# Nanobody mutations at the surface of a PqqD family chaperone

The target is a PqqD family peptide modification chaperone from Shimazuella.

Target sequence: MSYQLHPEVKWSEVQGDHSLLDKRTGEYFGLNRTGGIVFTSLLTSKSDPEALDLVAKALHAPMEAVESMFHSFRDELLEKEILIQPKIRE

Starting nanobody, numbered sequentially: QVQLVESGGGLVQAGGSLRLSCAASRRDIRYYNVAWFRQAPGKEREFVAKISADGGSTTYGDSVKGRFTISRDNAEYLVYLQMDSLKPEDTAVYYCAARHPFIDYPSEDEFDYWGQGTQVTVSS

Predicted starting complex, target first:
């Protein structure tokens, strides 16, 4: 299961800082360092376990130390519809 | 979805104390930054206090510093506002609000999730 950036969300990265603009609402916000790591890991991975593993490695932390915050932020990104799950292939 | 509910409001004599609680519909609140705001009739909403998701950082509005204490109990998934030495000017509807710690909004007063509010009335 992989994720996509919502088509109406514009993402930019400047010097490691991530900024997001939701064109649907005009809302603009950034991601801190940990948020950026989780966000990019979700976009580049084939599955949640793979993304979680990348986050744990990037933070130099055991998986159990990061698992709850990983799921919390993934759920937040889905709740805000910043990330969406891939369309069903027909 | 995250839903916030305040409790502990009521009527109290000046000089008294109350403890407000903020709970989420899910245990997710321990991973969010939480703040308290208040609004008296005819006035703008005022920042009261905030606590970081990890509990390591607290900030207070000038009007309540030294009298109010924000804290969190991660085992119970609750955030508290202890209000001591209450004054009539503390009379307001008190709201808790939450936002995810990994998101940086342009305004420090921008929060995604809000409670319905609890009335605090301080009489002379």

All structures and outcomes here are model predictions, with no experimental testing behind them.

## CDR1 and its CDR3 neighbors

The first mutant is Tyr31Asp. The binder's Tyr31 hydrogen-bonds to target Ser68 and lies against Ser68 and Ser72. The swap is predicted to be tolerated, and the starting design remains the template. Asp31 keeps only the Ser72 contact, while binder Arg27 gains a salt bridge to target Glu79, which may offset the loss.

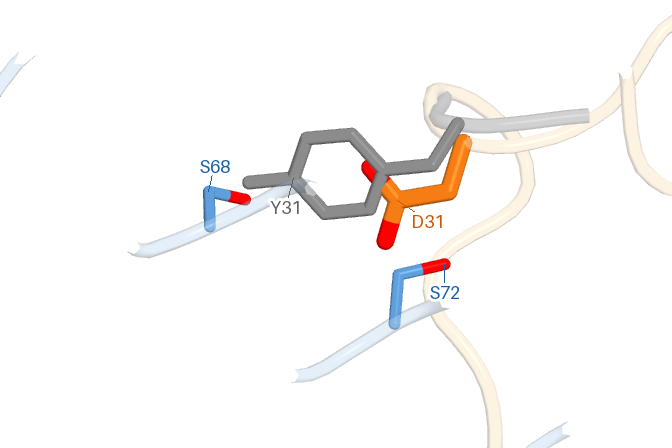
Tyr31Asp beside target Ser68 and Ser72, with the old side chain gray, the new one orange and target residues blue. Here and below, any dashes link polar atoms that lie close in one sampled model; the description keeps to bonds found in a majority of the models.

Next, Tyr31Ser comes with Ile103Thr, Asp104Gln and Tyr105Phe. On the target, Ile103 touches Phe29, Phe73 and Lys80; Asp104 pairs backbones with Gly30; and Tyr105 rests on Phe29 and hydrogen-bonds to Lys80. Computed binding goes down. Gln104 preserves the backbone bond, but Ser31 only grazes the target, Thr103 keeps just Phe29, and Phe105 has no lasting contact. Thinner packing is a plausible cause, though no single mutation can be blamed.

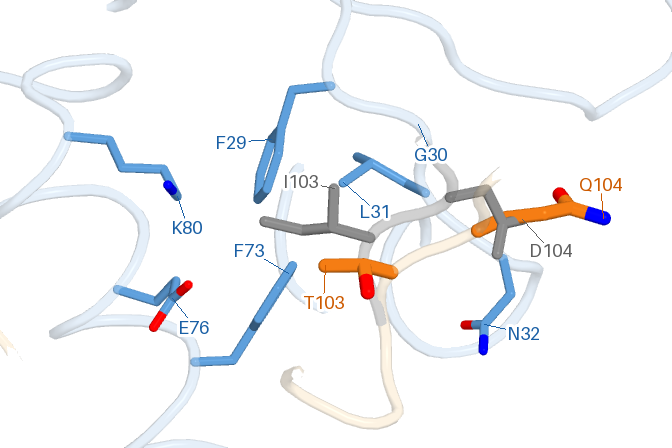
Ile103Thr and Asp104Gln with target Phe29, Gly30, Phe73 and Lys80.

Val34Met changes a CDR1 residue with no regular target contact. This mutant is far less likely to bind, by the model, which cannot place it reliably. Contacts don't explain that, but a longer side chain may disturb the nanobody's own packing.

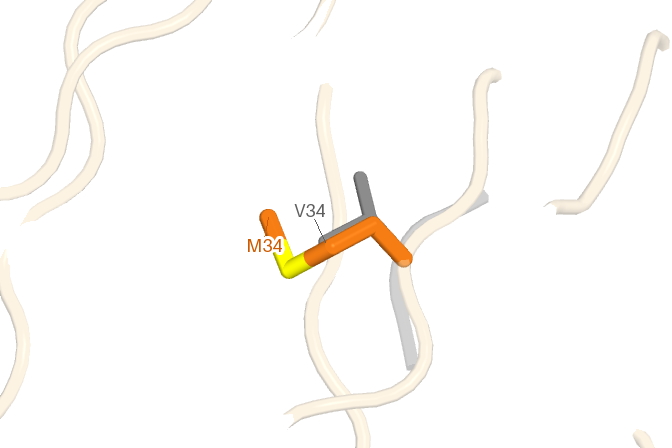
Val34Met, overlaid on the template's pose.

## CDR3 against the target's helices

His100Gln replaces a binder residue that hydrogen-bonds to target Ser72 and sits against Phe73 and Glu76. The mutant ranks far lower. Gln100 keeps all those contacts, yet binder residues 102, 103 and 105 each lose some packing. The histidine ring may help position the loop.

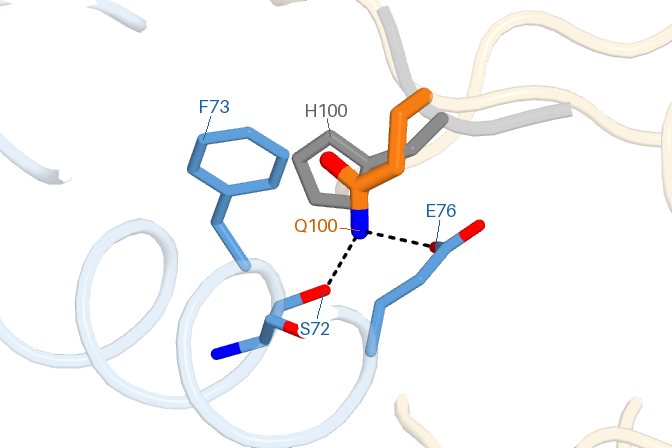
His100Gln with target Ser72, Phe73 and Glu76.

His100Phe puts a different ring at the same spot by target Ser72, Phe73 and Glu76. Computed binding drops sharply, and no dependable pose emerges. Phenylalanine is larger and cannot make the hydrogen bond, so the site may need both histidine's shape and its polarity.

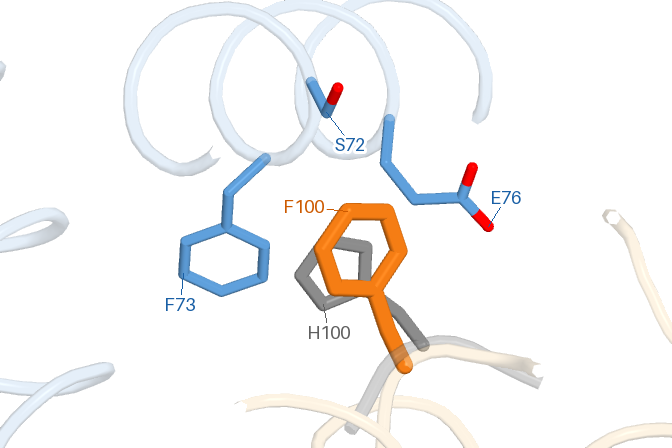
His100Phe with target Ser72, Phe73 and Glu76.

Another mutant combines Tyr31Asn, His100Tyr, Asp104His and Tyr105Glu, replacing residues that hydrogen-bond to target Ser68, Ser72, Gly30 and Lys80, respectively. The set is predicted to be severely damaging, and its placement is uncertain. Losing His100 could be enough, although the other mutations may contribute.

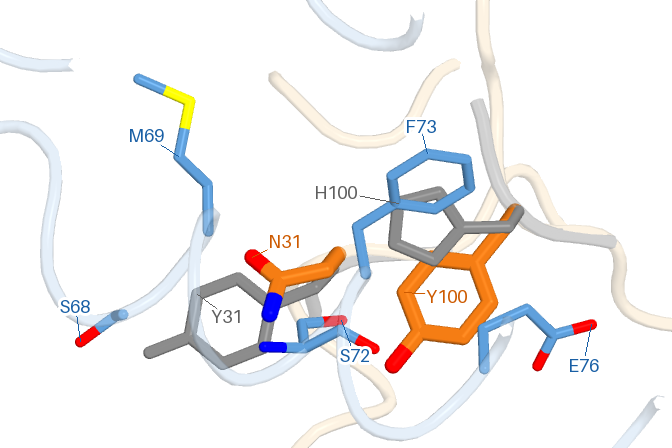
His100Tyr and Tyr31Asn, overlaid on the template's pose near target Ser68, Ser72 and Glu76.

Phe102Ile alters a binder residue that pairs backbones with target Asn32 and nestles among Asn32, Thr34, Gly35, Met69 and Phe73. It ranks lower. Ile102 keeps the backbone bond, Gly35 and Phe73, but trades the other packing for Glu76 and Leu77. A flat ring probably fills this hollow better than a branched chain.

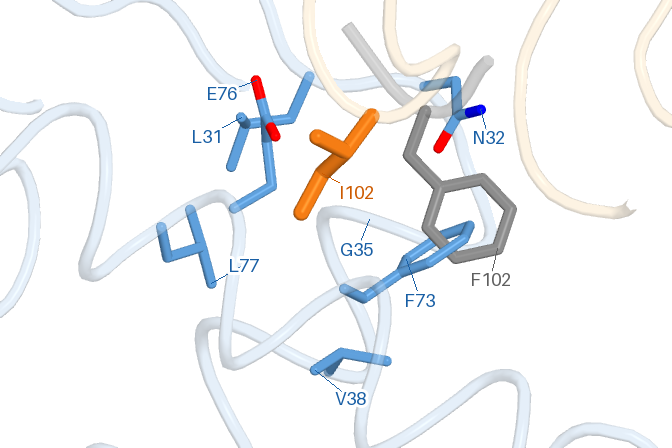
Phe102Ile with target Asn32, Gly35, Phe73, Glu76 and Leu77.

## The strand edge and the far end of CDR3

Asp104Leu changes the residue that touches target Gly30 and hydrogen-bonds to it through the backbone. Computed binding goes up, and this mutant becomes the template. Leu104 retains the bond and extends its packing to target Leu31 and Asn32. Elsewhere, binder Val2 and Arg27 gain hydrogen bonds to target Glu79 and Asp75. A nonpolar group is probably easier to bury against this strand than a carboxylate.

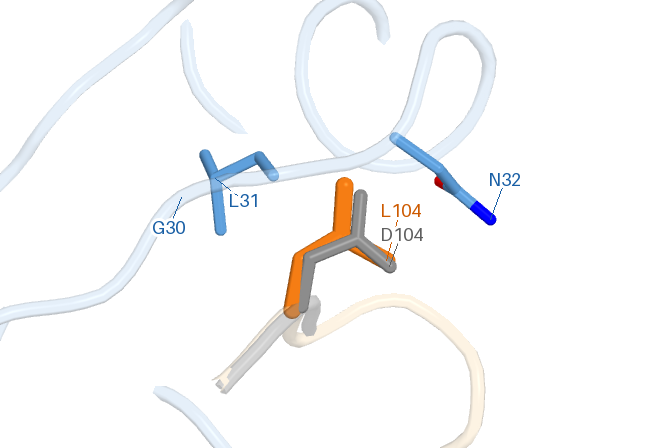
Asp104Leu with target Gly30, Leu31 and Asn32.

Asp109Tyr involves a CDR3 residue that makes no persistent contact with the target. The model finds binding much less likely and settles on no trustworthy pose. The contacts offer no explanation, though Asp109 might support the loop's shape.

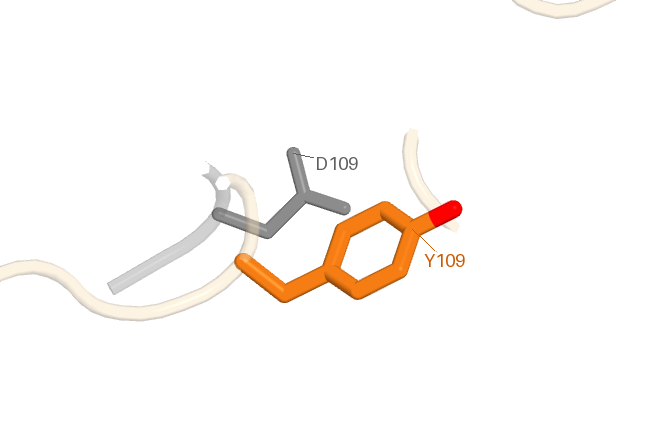
Asp109Tyr, overlaid on the template's pose.

## The acidic rim

Arg27Tyr, Tyr31Arg, Tyr32Val and Glu110Phe are made together. Binder Arg27 bonds to target Glu79 and the Asp75 backbone, Tyr31 leans on Ser68 and Ser72, Tyr32 hydrogen-bonds to Glu76, and Glu110 lies near the like-charged target Glu27. The mutant ranks far below the template. All three new CDR1 residues lack stable contacts, and Phe110 only brushes Glu27. Any relief of repulsion seems outweighed by CDR1 losing its hold.

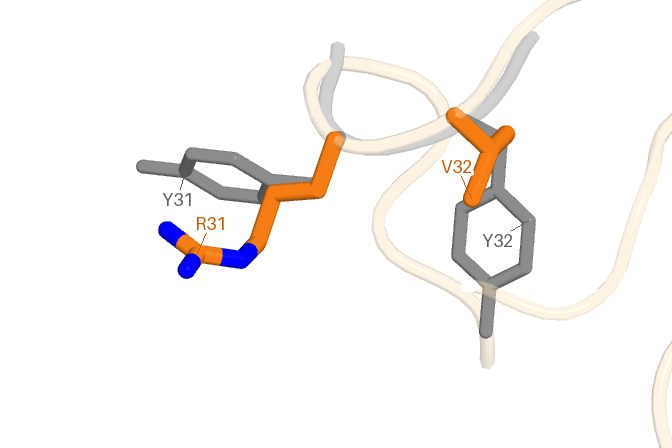
Tyr31Arg and Tyr32Val, with the template overlaid on the mutant's pose.

The next combination is Arg27Asn, Pro106Val, Asp112Lys and Tyr113Asn. Binder Arg27 holds target Asp75 and Glu79, and Pro106 skims Tyr28. Asp112 forms a salt bridge with Lys80 near the target's Glu27 and Glu76, while Tyr113 hydrogen-bonds to Glu76 and touches Glu79. Computed binding falls steeply. Lys112 finds a salt bridge with target Glu27, but the Lys80 bridge is gone, Asn27 disengages, and Val106 and Asn113 make only glancing contact. One new ion pair apparently cannot cover those losses.

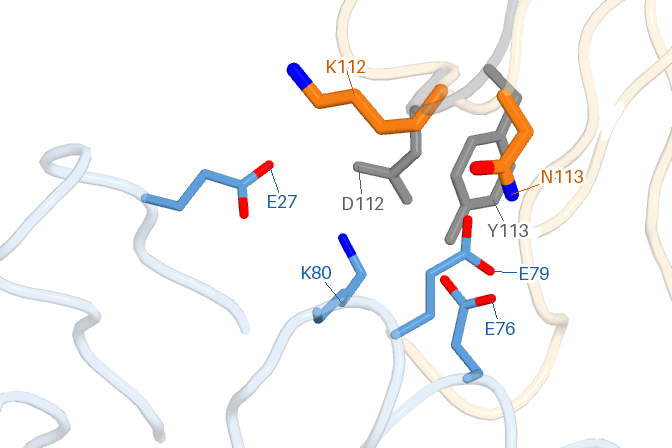
Asp112Lys and Tyr113Asn with target Glu27, Glu76, Glu79 and Lys80.

Tyr113Phe removes just the hydroxyl from the binder ring that meets target Glu76 and Glu79. It is predicted to be highly damaging. Phe113 holds no consistent contact, suggesting that the hydrogen bond to Glu76 anchors the ring on this charged surface.

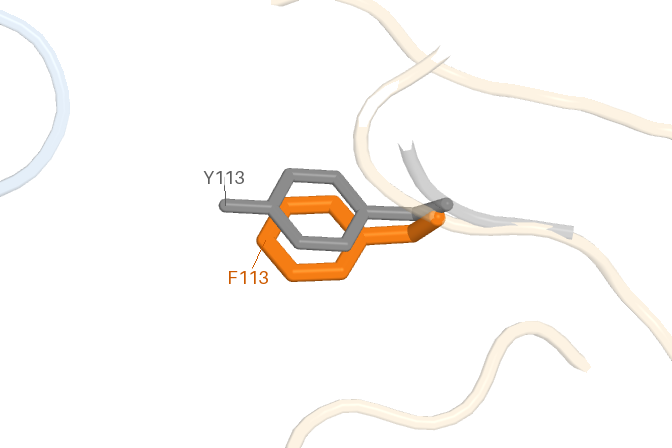
Tyr113Phe, with the template overlaid on the mutant's pose.

## Where CDR1 and CDR3 meet

Pro101Glu replaces a binder residue that has only fleeting contact with target Asn32. The mutation is predicted to be advantageous and joins the template. Glu101 is just as peripheral, but binder Tyr31 now reaches target Met69 and Pro106 regains contact with Tyr28. The benefit may be indirect, with the loop settling differently once proline's constraint is gone.

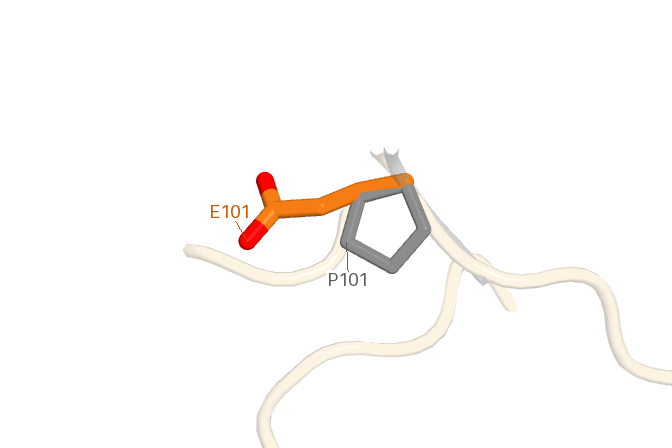
Pro101Glu in the binder's CDR3.

Tyr31Ser, His100Phe, Glu101Tyr and Asp112Ile follow as a set. The old residues, in that order, engage target Ser68, Met69 and Ser72; contact Ser72, Phe73 and Glu76; graze Asn32; and pair with Lys80. By the model, binding becomes far less likely, with no convincing pose. His100Phe had that effect alone, so this says little about the other three.

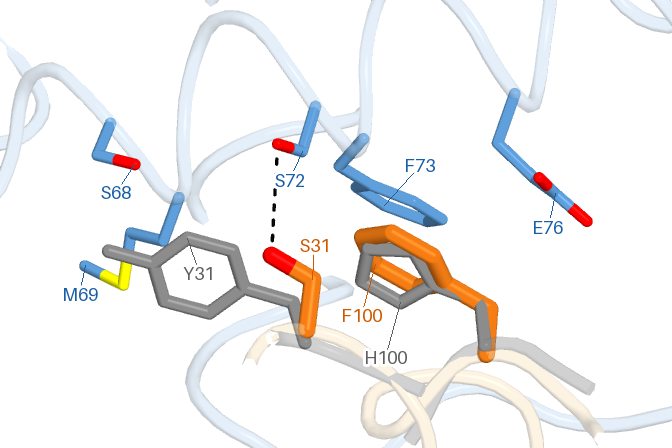
His100Phe and Tyr31Ser with target Ser68, Met69, Ser72, Phe73 and Glu76.

Then come Asp28Ser, Arg30Glu, Tyr31Trp and Tyr105Arg. Binder Asp28 and Arg30 lightly touch target Ser72 and Ser68, Tyr31 spans Ser68, Met69 and Ser72, and Tyr105 rests on Phe29 while hydrogen-bonding to Glu27 and Lys80. The mutant ranks higher and takes over as the template. Ser28 sits clear of the target, Glu30 and Trp31 both hydrogen-bond to Ser68, and Trp31 covers the same patch as the tyrosine. Arg105 stays on Phe29 and forms a salt bridge with target Glu27, despite the nearby positive Lys80. The added polar contacts may explain the gain, but the credit belongs to the set.

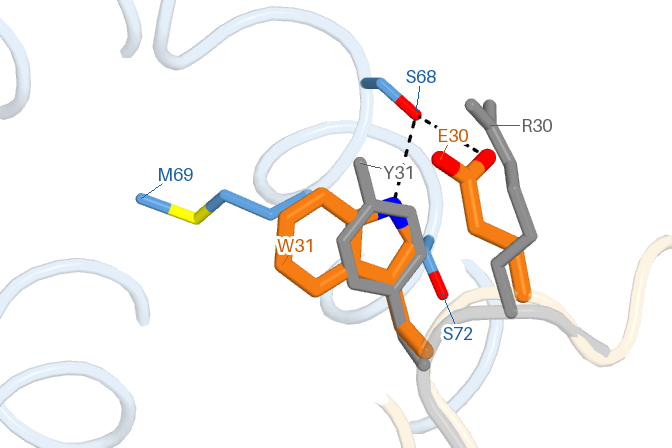
Tyr31Trp and Arg30Glu with target Ser68, Met69 and Ser72.

## CDR3 along the strand and helix

Leu104Val shortens the side chain lying across target Gly30, Leu31 and Asn32. Computed binding is essentially unchanged, and the template keeps leucine. Val104 loses Leu31 but preserves the other packing and the Gly30 backbone bond, so nonpolar character may matter more here than length.

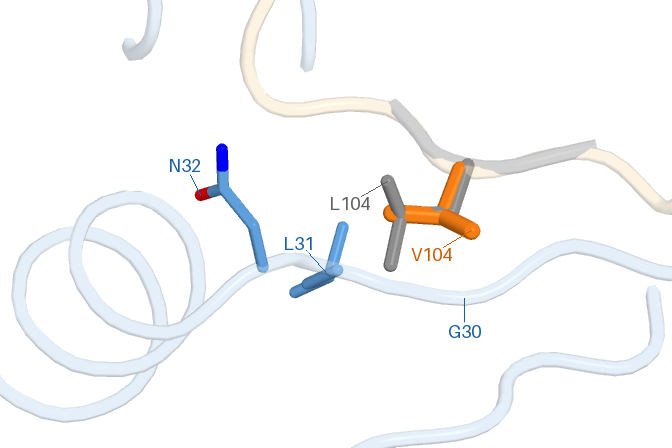
Leu104Val with target Gly30, Leu31 and Asn32.

His100Leu puts an aliphatic chain in place of the ring that meets target Ser72, Phe73 and Glu76. It ranks much lower. Leu100 still touches Phe73 and Glu76, but the Ser72 bond disappears, and binder Val2, Arg27 and Tyr32 lose contacts too. This again suggests that shape and polarity are needed together.

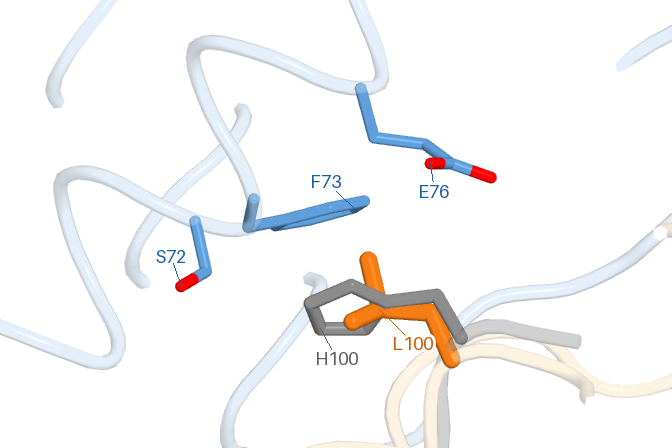
His100Leu with target Ser72, Phe73 and Glu76.

## What this surface wants from a binder

The best design carries Asp28Ser, Arg30Glu, Tyr31Trp, Pro101Glu, Asp104Leu and Tyr105Arg. It ranks far above the start, with a confidently predicted interface.

Final sequence: QVQLVESGGGLVQAGGSLRLSCAASRRSIEWYNVAWFRQAPGKEREFVAKISADGGSTTYGDSVKGRFTISRDNAEYLVYLQMDSLKPEDTAVYYCAARHEFILRPSEDEFDYWGQGTQVTVSS

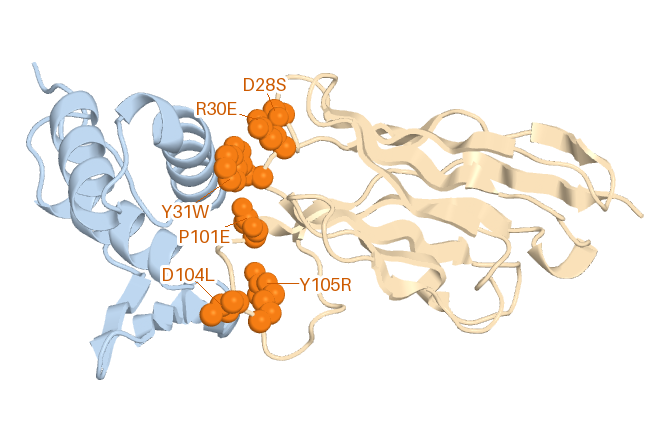
The final complex, with the target pale blue, the binder pale orange and side chains that differ from the start as orange spheres.

The predictions favor a CDR3 core with histidine at 100 against target Ser72, phenylalanine at 102 between Gly35, Met69 and Phe73, and a nonpolar residue at 104, whose backbone pairs with Gly30. They also prefer glutamate to proline at 101. Isoleucine at 103 bridges target Phe29 and Phe73, though it is never tested alone.

Around that core, they favor polar partners for the target's charges, most clearly binder Tyr113 for Glu76. With support only from combined mutants, binder Tyr32 also serves Glu76, Arg27 serves Glu79, Arg105 serves Glu27, and Asp112 serves Lys80. Position 31 is more forgiving, accepting aspartate alone and tryptophan in combination.

The predictions argue against replacing His100, swapping out the Phe102 ring, removing the Tyr113 hydroxyl, or adding bulk at binder Val34 and Asp109, even though those two make no lasting contact with the target.